# Engineering a nanobody against a DUF7674 protein

The target was a DUF7674 domain-containing protein from Sphingobacterium lactis. Its site was a largely helical surface that mixed aromatic and aliphatic side chains with polar and charged ones.

Target sequence: MNINMEKVKSQGLAQYMGLRIRNLAPQLRTFYGQANPTAVMQVVVTYLRELCQQKKKRAITQVLKSVSGAYVSGDTFVRESINYLFMYSFERLGHHCSPRQWQGIMAALPLGLKEIYCKHNLH

Starting nanobody (VHH) sequence: QVQLQESGGGLVQPGGSLRLSCAASGDVSHLEFWGWYRQSPGKQRELVATIFKRKPPPHVYSVKGRFTISRENAKNAWYLQMNSLKPEDTGVYYCHAVDDDFPGSWGQGTQVTVSS

Here is the predicted structure of the unmutated complex.
């Protein structure tokens, strides 16, 4: 398949996420144009923690879809920041959720992130 | 909180080398990421080199192979070895660290000037 898709570059990640997660756009705007995927993932994980405490499953699902899209189309630093920072912080969130709440979140996990999760948990 | 302090910047001729150091203090037991960024005049801050705690080796990211990052766990420090420096490498260099609970910390920056 010949996909004319624009790669999500590190300097474009904040804008990519702000367009897809509208509640974060004001906060993410401070990072627009910066090649700083670790800072962007900080904002996203913090927001997920808040949504989990508020039991807002639909919003959590939308955030996870947006992160998955960034991973699939991301440059090396975007993909590494998601794989080696975001996913571990996200997995630690599971230690603070009820089993039922976590089960629901994991059932909605997009395929791209589920593959990372499985790779981290092959043991 | 984690506090970061850069050192090692300065003026160097093209082709020269510099070694930047970043020392971390405070609550350093949970760091997951160590990096170097730079901001050249008129440009946005950009990532130069990274170490992710959980990434298998090699975990070095460098400017066309001229820069090498290293980490010294016992001192809570990491370094940027910059070789074959060019005028385009001129800028302010910042160290950055992120812990597993995500507040990241930044140093205040150290000036690197490469002049012909």

Numbering is sequential along each chain and follows no antibody scheme. Every structure was predicted, and every binding outcome was computed from those models rather than measured. Each step altered the working design, meaning the best binder so far.

## Step 1: R54->K and P56->I

In the binder's CDR2, R54 lay against target Y88 and P56 against target Y84. Replacing them with lysine and isoleucine was predicted to be severely damaging. No reliable pose emerged. Keeping the positive charge was not enough, although either replacement could have been responsible.

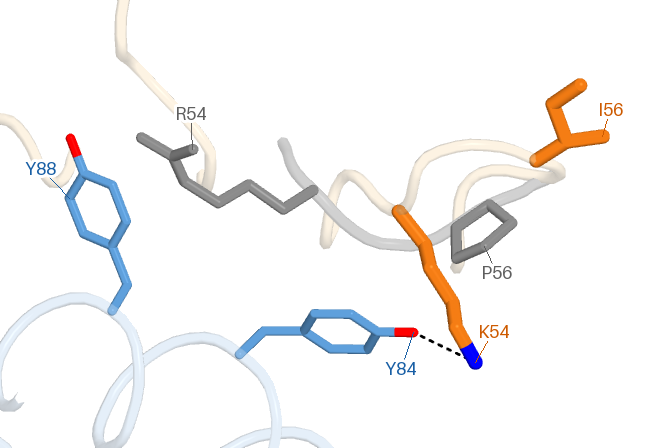
R54->K and P56->I near target Y84 and Y88, with old side chains gray, new ones orange and target residues blue. Only one of the repeated predictions is pictured each time, with dashes for its possible hydrogen bonds; the text counts only contacts that most of the models share.

## Step 2: F33->S and F52->L

Binder F33, in CDR1, touched target T38 and L85, while F52, in CDR2, met target E80, S81, Y84 and L85. The double replacement ranked far lower and could not be placed with confidence. Smaller side chains probably failed to fill the space left by one or both rings.

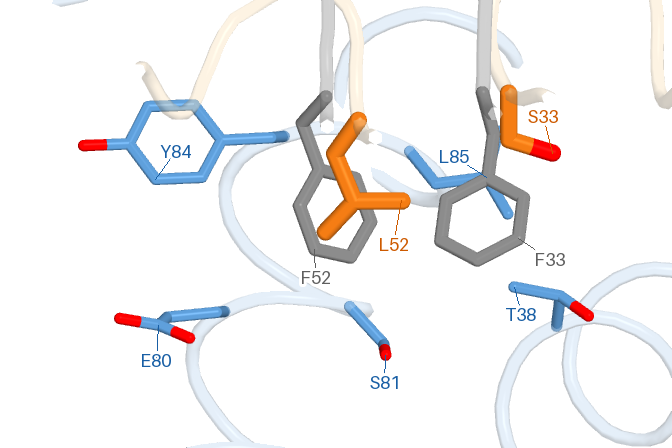
F33->S and F52->L with target T38, E80, S81, Y84 and L85.

## Step 3: F33->L and F102->L

Leucine replaced both F33, next to target T38 and L85, and CDR3 residue F102, which touched target Q42 and L85 and made a backbone hydrogen bond to Q42. The result was a poorer predicted binder. L33 retained only T38, and L102 merely grazed Q42. Both positions had lost L85, suggesting that leucine lacked the reach of the rings.

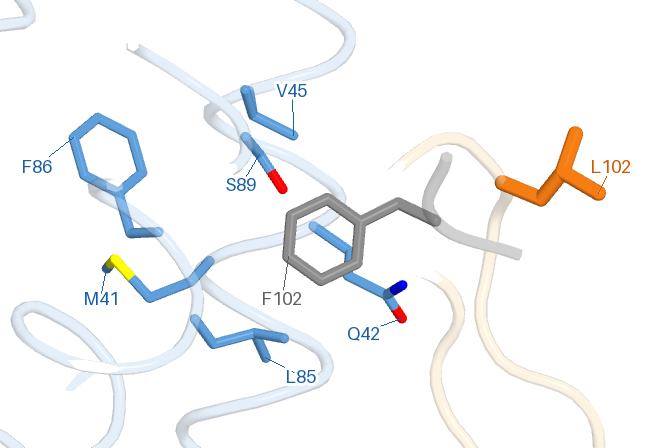
F102->L amid target residues including Q42, L85 and S89.

## Step 4: K55->N

Asparagine replaced K55, a CDR2 residue that leaned on target E80 and Y84 and formed a salt bridge with E80. This was expected to hurt greatly. N55 only brushed Y84, and new packing of binder R54 on target Y84 and binder V98 on target L85 did not compensate. The lost charge pair was the likely cause.

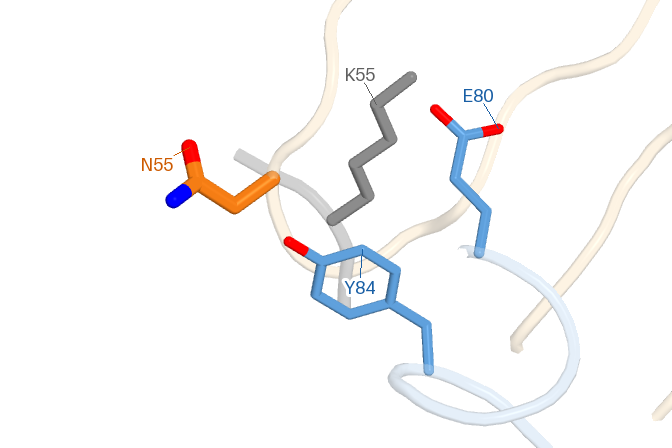
K55->N beside target E80 and Y84.

## Step 5: R54->P

Binder R54, which rested on target Y88, became proline. The replacement was predicted to be strongly deleterious, and it left no dependable model of the complex. Proline removes the long side chain and restricts the backbone, either of which could have unsettled CDR2.

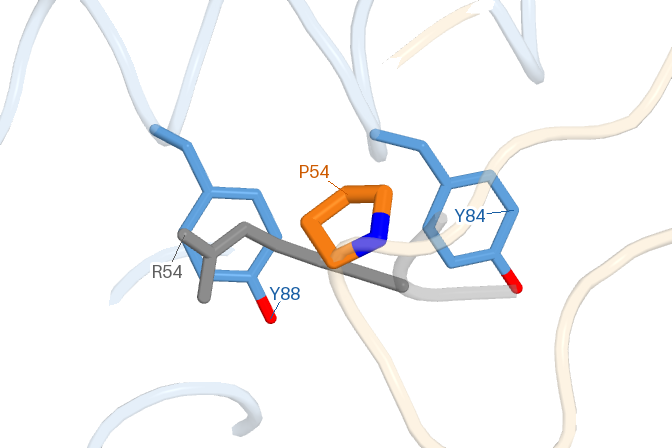
R54->P laid onto the earlier design's pose, near target Y84 and Y88.

## Step 6: K55->I

Isoleucine took the place of the binder lysine that contacted target E80 and Y84. The variant ranked far below the working design, with no trustworthy pose. A branched hydrocarbon cannot pair with a carboxylate, which again pointed to the salt bridge.

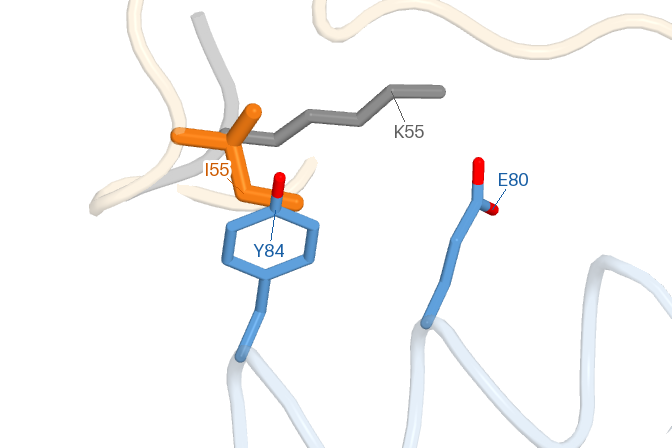
K55->I overlaid on the earlier design's pose, with target E80 and Y84.

## Step 7: P103->W

In CDR3, P103 made only glancing contact with target Q42. Tryptophan here was predicted to be damaging. Despite its size, W103 still scarcely reached Q42. Elsewhere, binder L47 gained a hydrogen bond between its backbone and that of target A35, and the backbone hydrogen bond of binder D100 moved from target S89 to R92. These contacts did not clearly explain the decline.

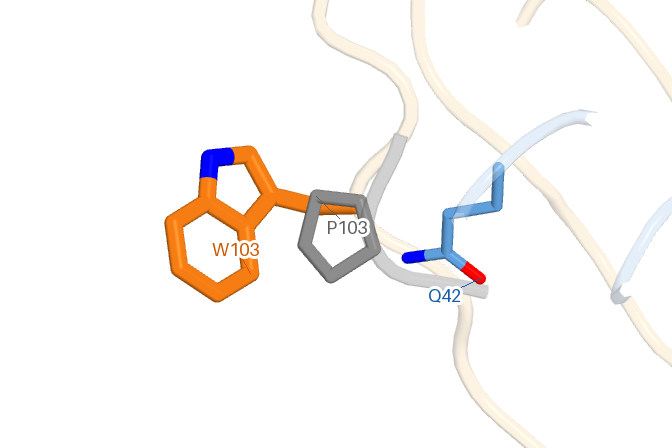
P103->W next to target Q42.

## Step 8: K55->W

This step put tryptophan in place of binder K55, the partner of target E80 and Y84. It produced a much poorer predicted binder whose placement was uncertain. An indole can stack against tyrosine, but that possibility apparently did not offset the missing charge.

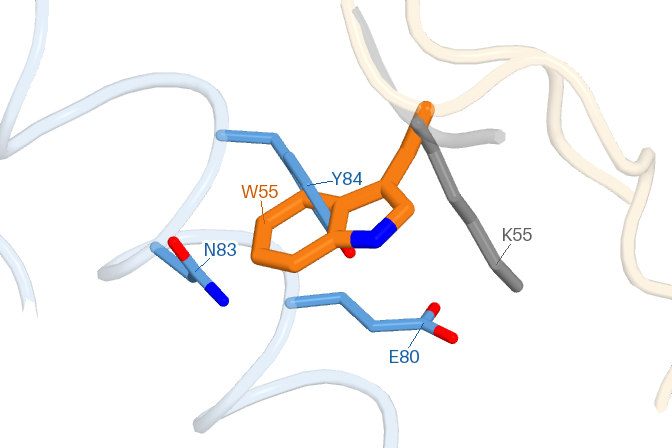
K55->W laid onto the earlier design's pose, with target E80, N83 and Y84.

## Step 9: T50->F

CDR2 residue T50 sat against target F77. Phenylalanine was predicted to be neutral, and the working design kept threonine. F50 still touched F77. Binder F52 traded target L85 for T38, binder R54 and V98 gained target Y84 and L85 respectively, and binder D100 lost its backbone hydrogen bond to target S89. The position seemed to accommodate a ring without profiting from it.

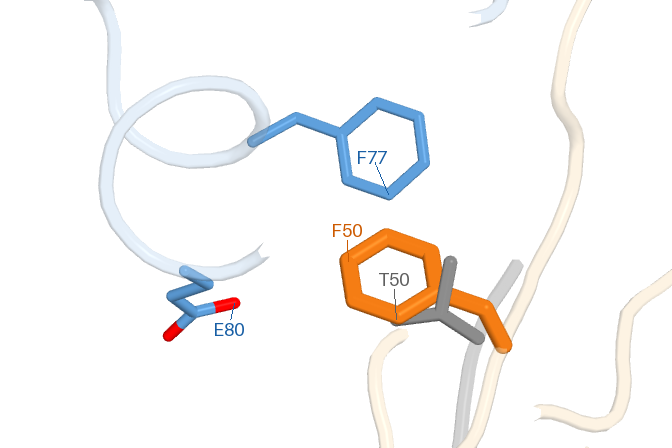
T50->F beside target F77 and E80.

## Step 10: F33->R and P56->V

Arginine replaced binder F33, which touched target T38 and L85, and valine replaced P56, which touched target Y84. Together they were expected to hurt badly. No pose was convincing. A charge against nonpolar L85 or a looser CDR2 might have been responsible, but the two effects could not be separated.

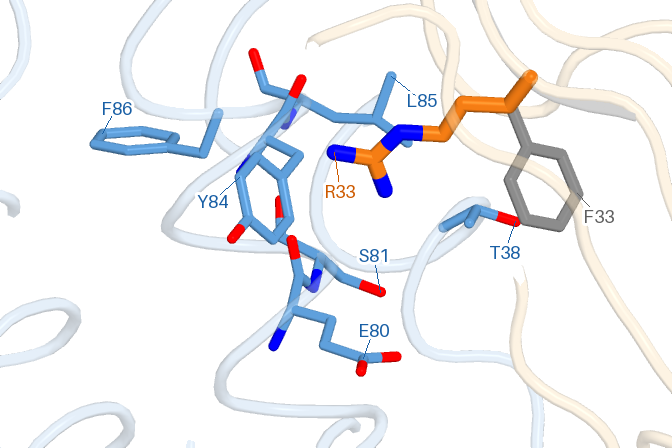
F33->R overlaid on the earlier design's pose, among target residues including T38, Y84 and L85.

## Step 11: F33->W and G104->R

Binder F33, against target T38 and L85, received a larger ring, while CDR3 residue G104, which skimmed target Q42, became arginine. The pair ranked far lower and gave no reliable complex. Crowding at position 33 and loss of glycine's flexibility were both plausible explanations.

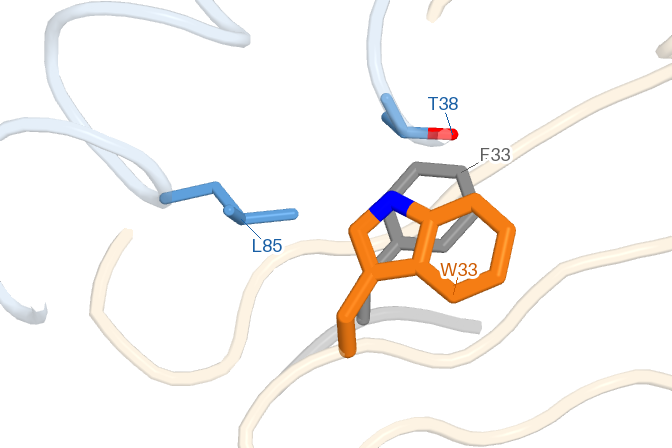
F33->W with target T38 and L85.

## Step 12: K55->L

Leucine was substituted for binder K55, alongside target E80 and Y84. The predicted effect was severely damaging, and the binding geometry remained unresolved. Leucine resembles the hydrocarbon stem of lysine but lacks its charged tip, which was probably the essential part.

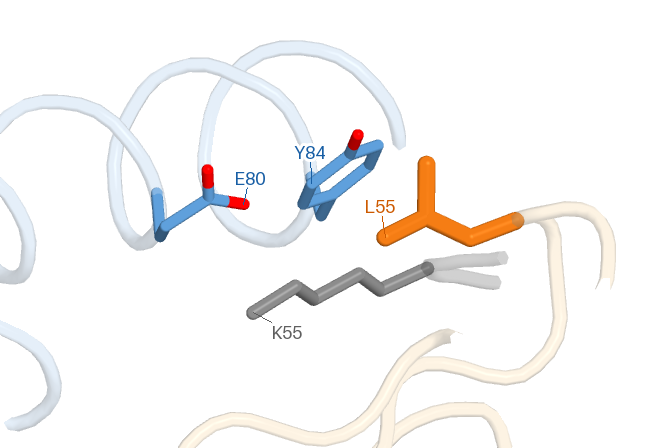
K55->L near target E80 and Y84.

## Step 13: F33->D and F52->I

Aspartate replaced the binder ring on target T38 and L85, and isoleucine replaced the one spanning target E80, S81, Y84 and L85. This variant was a far poorer predicted binder, without a credible pose. Lost aromatic packing, perhaps compounded by burial of a carboxylate, was a reasonable explanation.

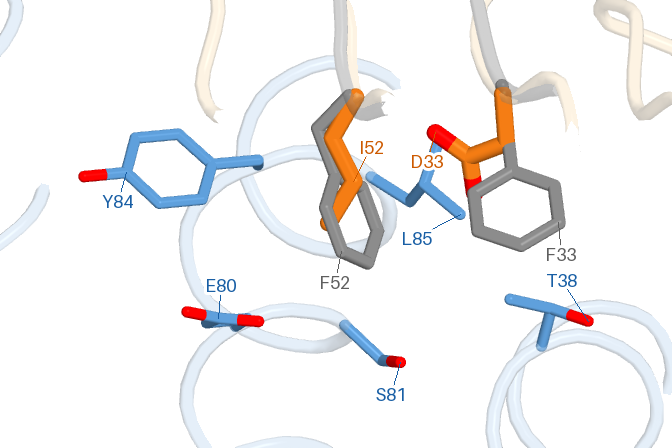
F33->D and F52->I laid onto the earlier design's pose, with target T38, E80, S81, Y84 and L85.

## Step 14: K55->G

Glycine removed the binder side chain that reached target E80 and Y84. The design ranked much lower and could not be positioned reliably. Added flexibility may have contributed, but what glycine shared with asparagine, isoleucine, tryptophan and leucine was its inability to form the salt bridge.

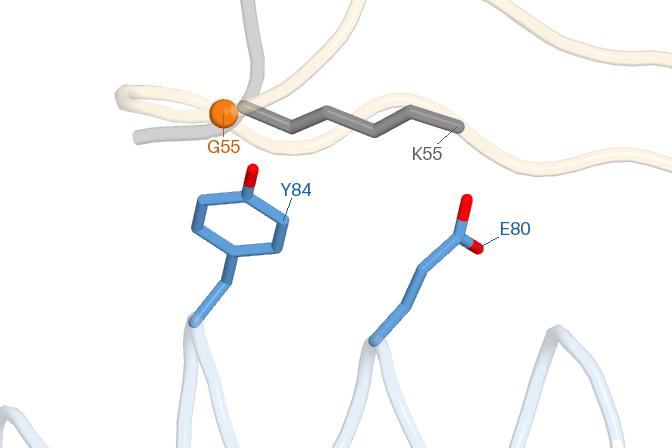
K55->G with target E80 and Y84.

## Step 15: H30->N and D101->R

In CDR1, H30 had no consistent target contact, whereas D101 in CDR3 formed a salt bridge with target R49. The two replacements were predicted to be advantageous, and both entered the working design.

N30 likewise had no consistent contact, and R101 only brushed target Q42. Binder F52 gained packing on target T38, and the backbone hydrogen bond of binder D100 shifted from target S89 to R49. CDR3 may have settled into a better position, although neither replacement could be credited alone.

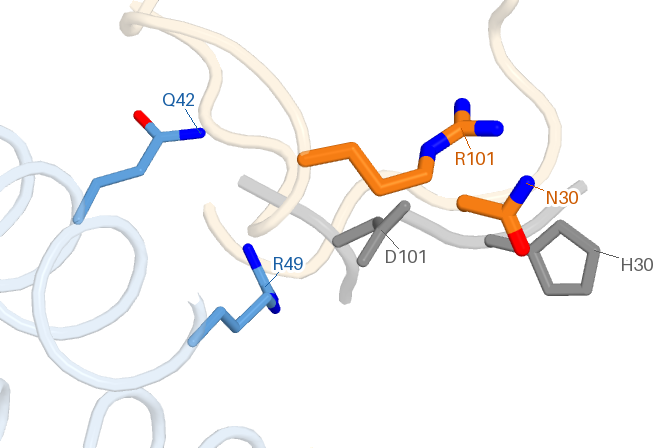
D101->R and H30->N, with target Q42 and R49.

## Step 16: E32->L

Leucine replaced CDR1 residue E32, which lay against target L85. The variant ranked higher and became the working design.

L32 touched both L85 and Y88 of the target. Binder R54 gained a salt bridge with target E91 and packing on target H120, while binder D100 lost its salt bridge with target R92. A nonpolar side chain probably suited the leucine and tyrosine patch better than a carboxylate, which is costly to withdraw from water.

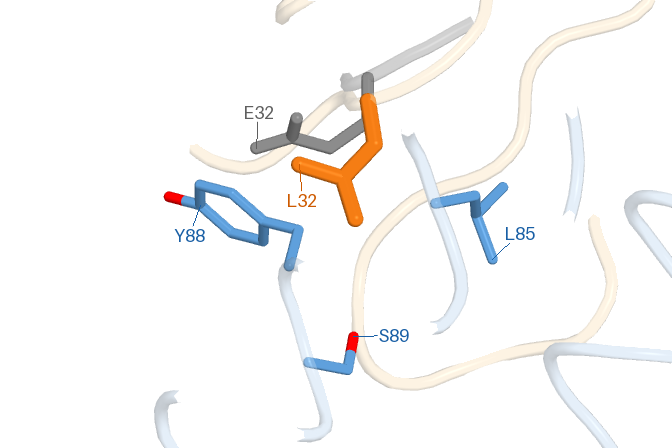
E32->L beside target L85, Y88 and S89.

## Step 17: P58->H and R101->D

Histidine replaced P58, a CDR2 residue without consistent target contact. Binder R101, then in light contact with target Q42, T46 and R49, reverted to aspartate. The combination was predicted to be highly deleterious and was not kept. No dependable pose remained to explain why. Aspartate had been compatible with the starting interface, so the loss of proline or the changed surroundings may have mattered.

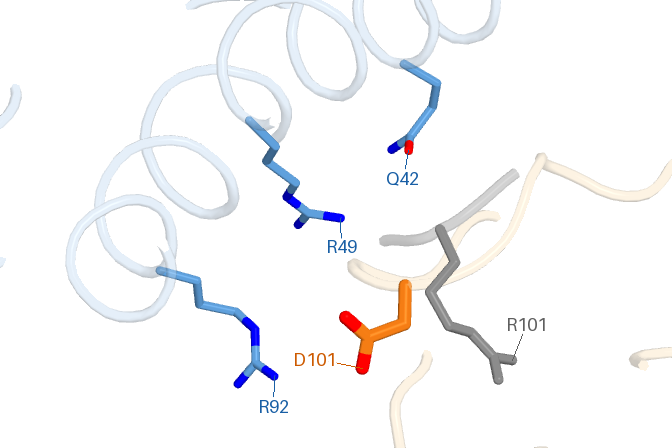
R101->D near target Q42, R49 and R92.

## The design with H30->N, E32->L and D101->R

The best design overall came from step 16 and ranked far higher than the starting nanobody, with a confidently predicted interface.

Final sequence: QVQLQESGGGLVQPGGSLRLSCAASGDVSNLLFWGWYRQSPGKQRELVATIFKRKPPPHVYSVKGRFTISRENAKNAWYLQMNSLKPEDTGVYYCHAVDDRFPGSWGQGTQVTVSS

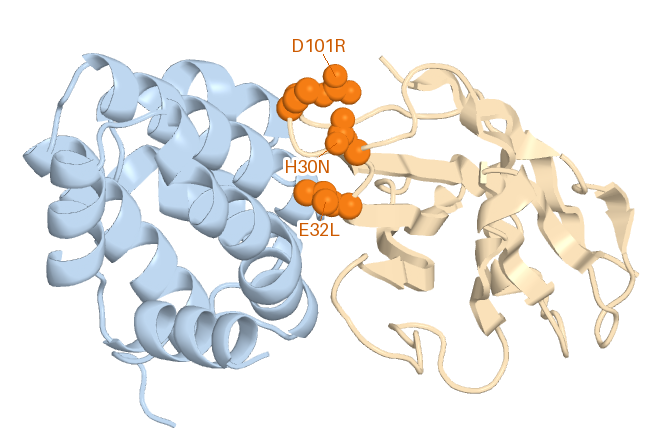
The whole final complex, with the target pale blue, the binder pale orange and side chains that differ from the start as orange spheres.

## What the predictions favored

The predictions favored nonpolar coverage of the target's helices. In the final model, binder L32 covered target L85 and Y88, F33 met target T38 and F77, and F52 spanned target T38, F77, E80, S81 and Y84. Binder L47 and T50 also leaned on F77, and position 50 tolerated phenylalanine. Every variant lacking F33 or F52 ranked lower, which argued for keeping both rings, although neither was replaced alone.

Positive side chains in CDR2 complemented this packing. The clearest preference was for lysine at binder position 55, opposite target E80, where every uncharged alternative tried was predicted to be severely damaging. Binder R54 paired with target E91 and lay along target Y84, Y88 and H120, despite the like charge of target R92 nearby.

Framework residue Y37 hydrogen-bonded to the target loop at A35 and N36. In CDR3, V98 and P103 supplied packing, and D100 made backbone hydrogen bonds to target Q42 and R49. The starting salt bridges of this loop appeared dispensable, since both disappeared in steps that ranked higher.

For this target, the predictions thus favored a binder with leucine at 32, phenylalanine at 33 and 52, arginine at 54, lysine at 55, and N30 together with R101. They disfavored removing the charge at 55, placing proline at 54 or tryptophan at 103 and, on the weaker evidence of paired replacements, disturbing P56, P58, F102 or G104.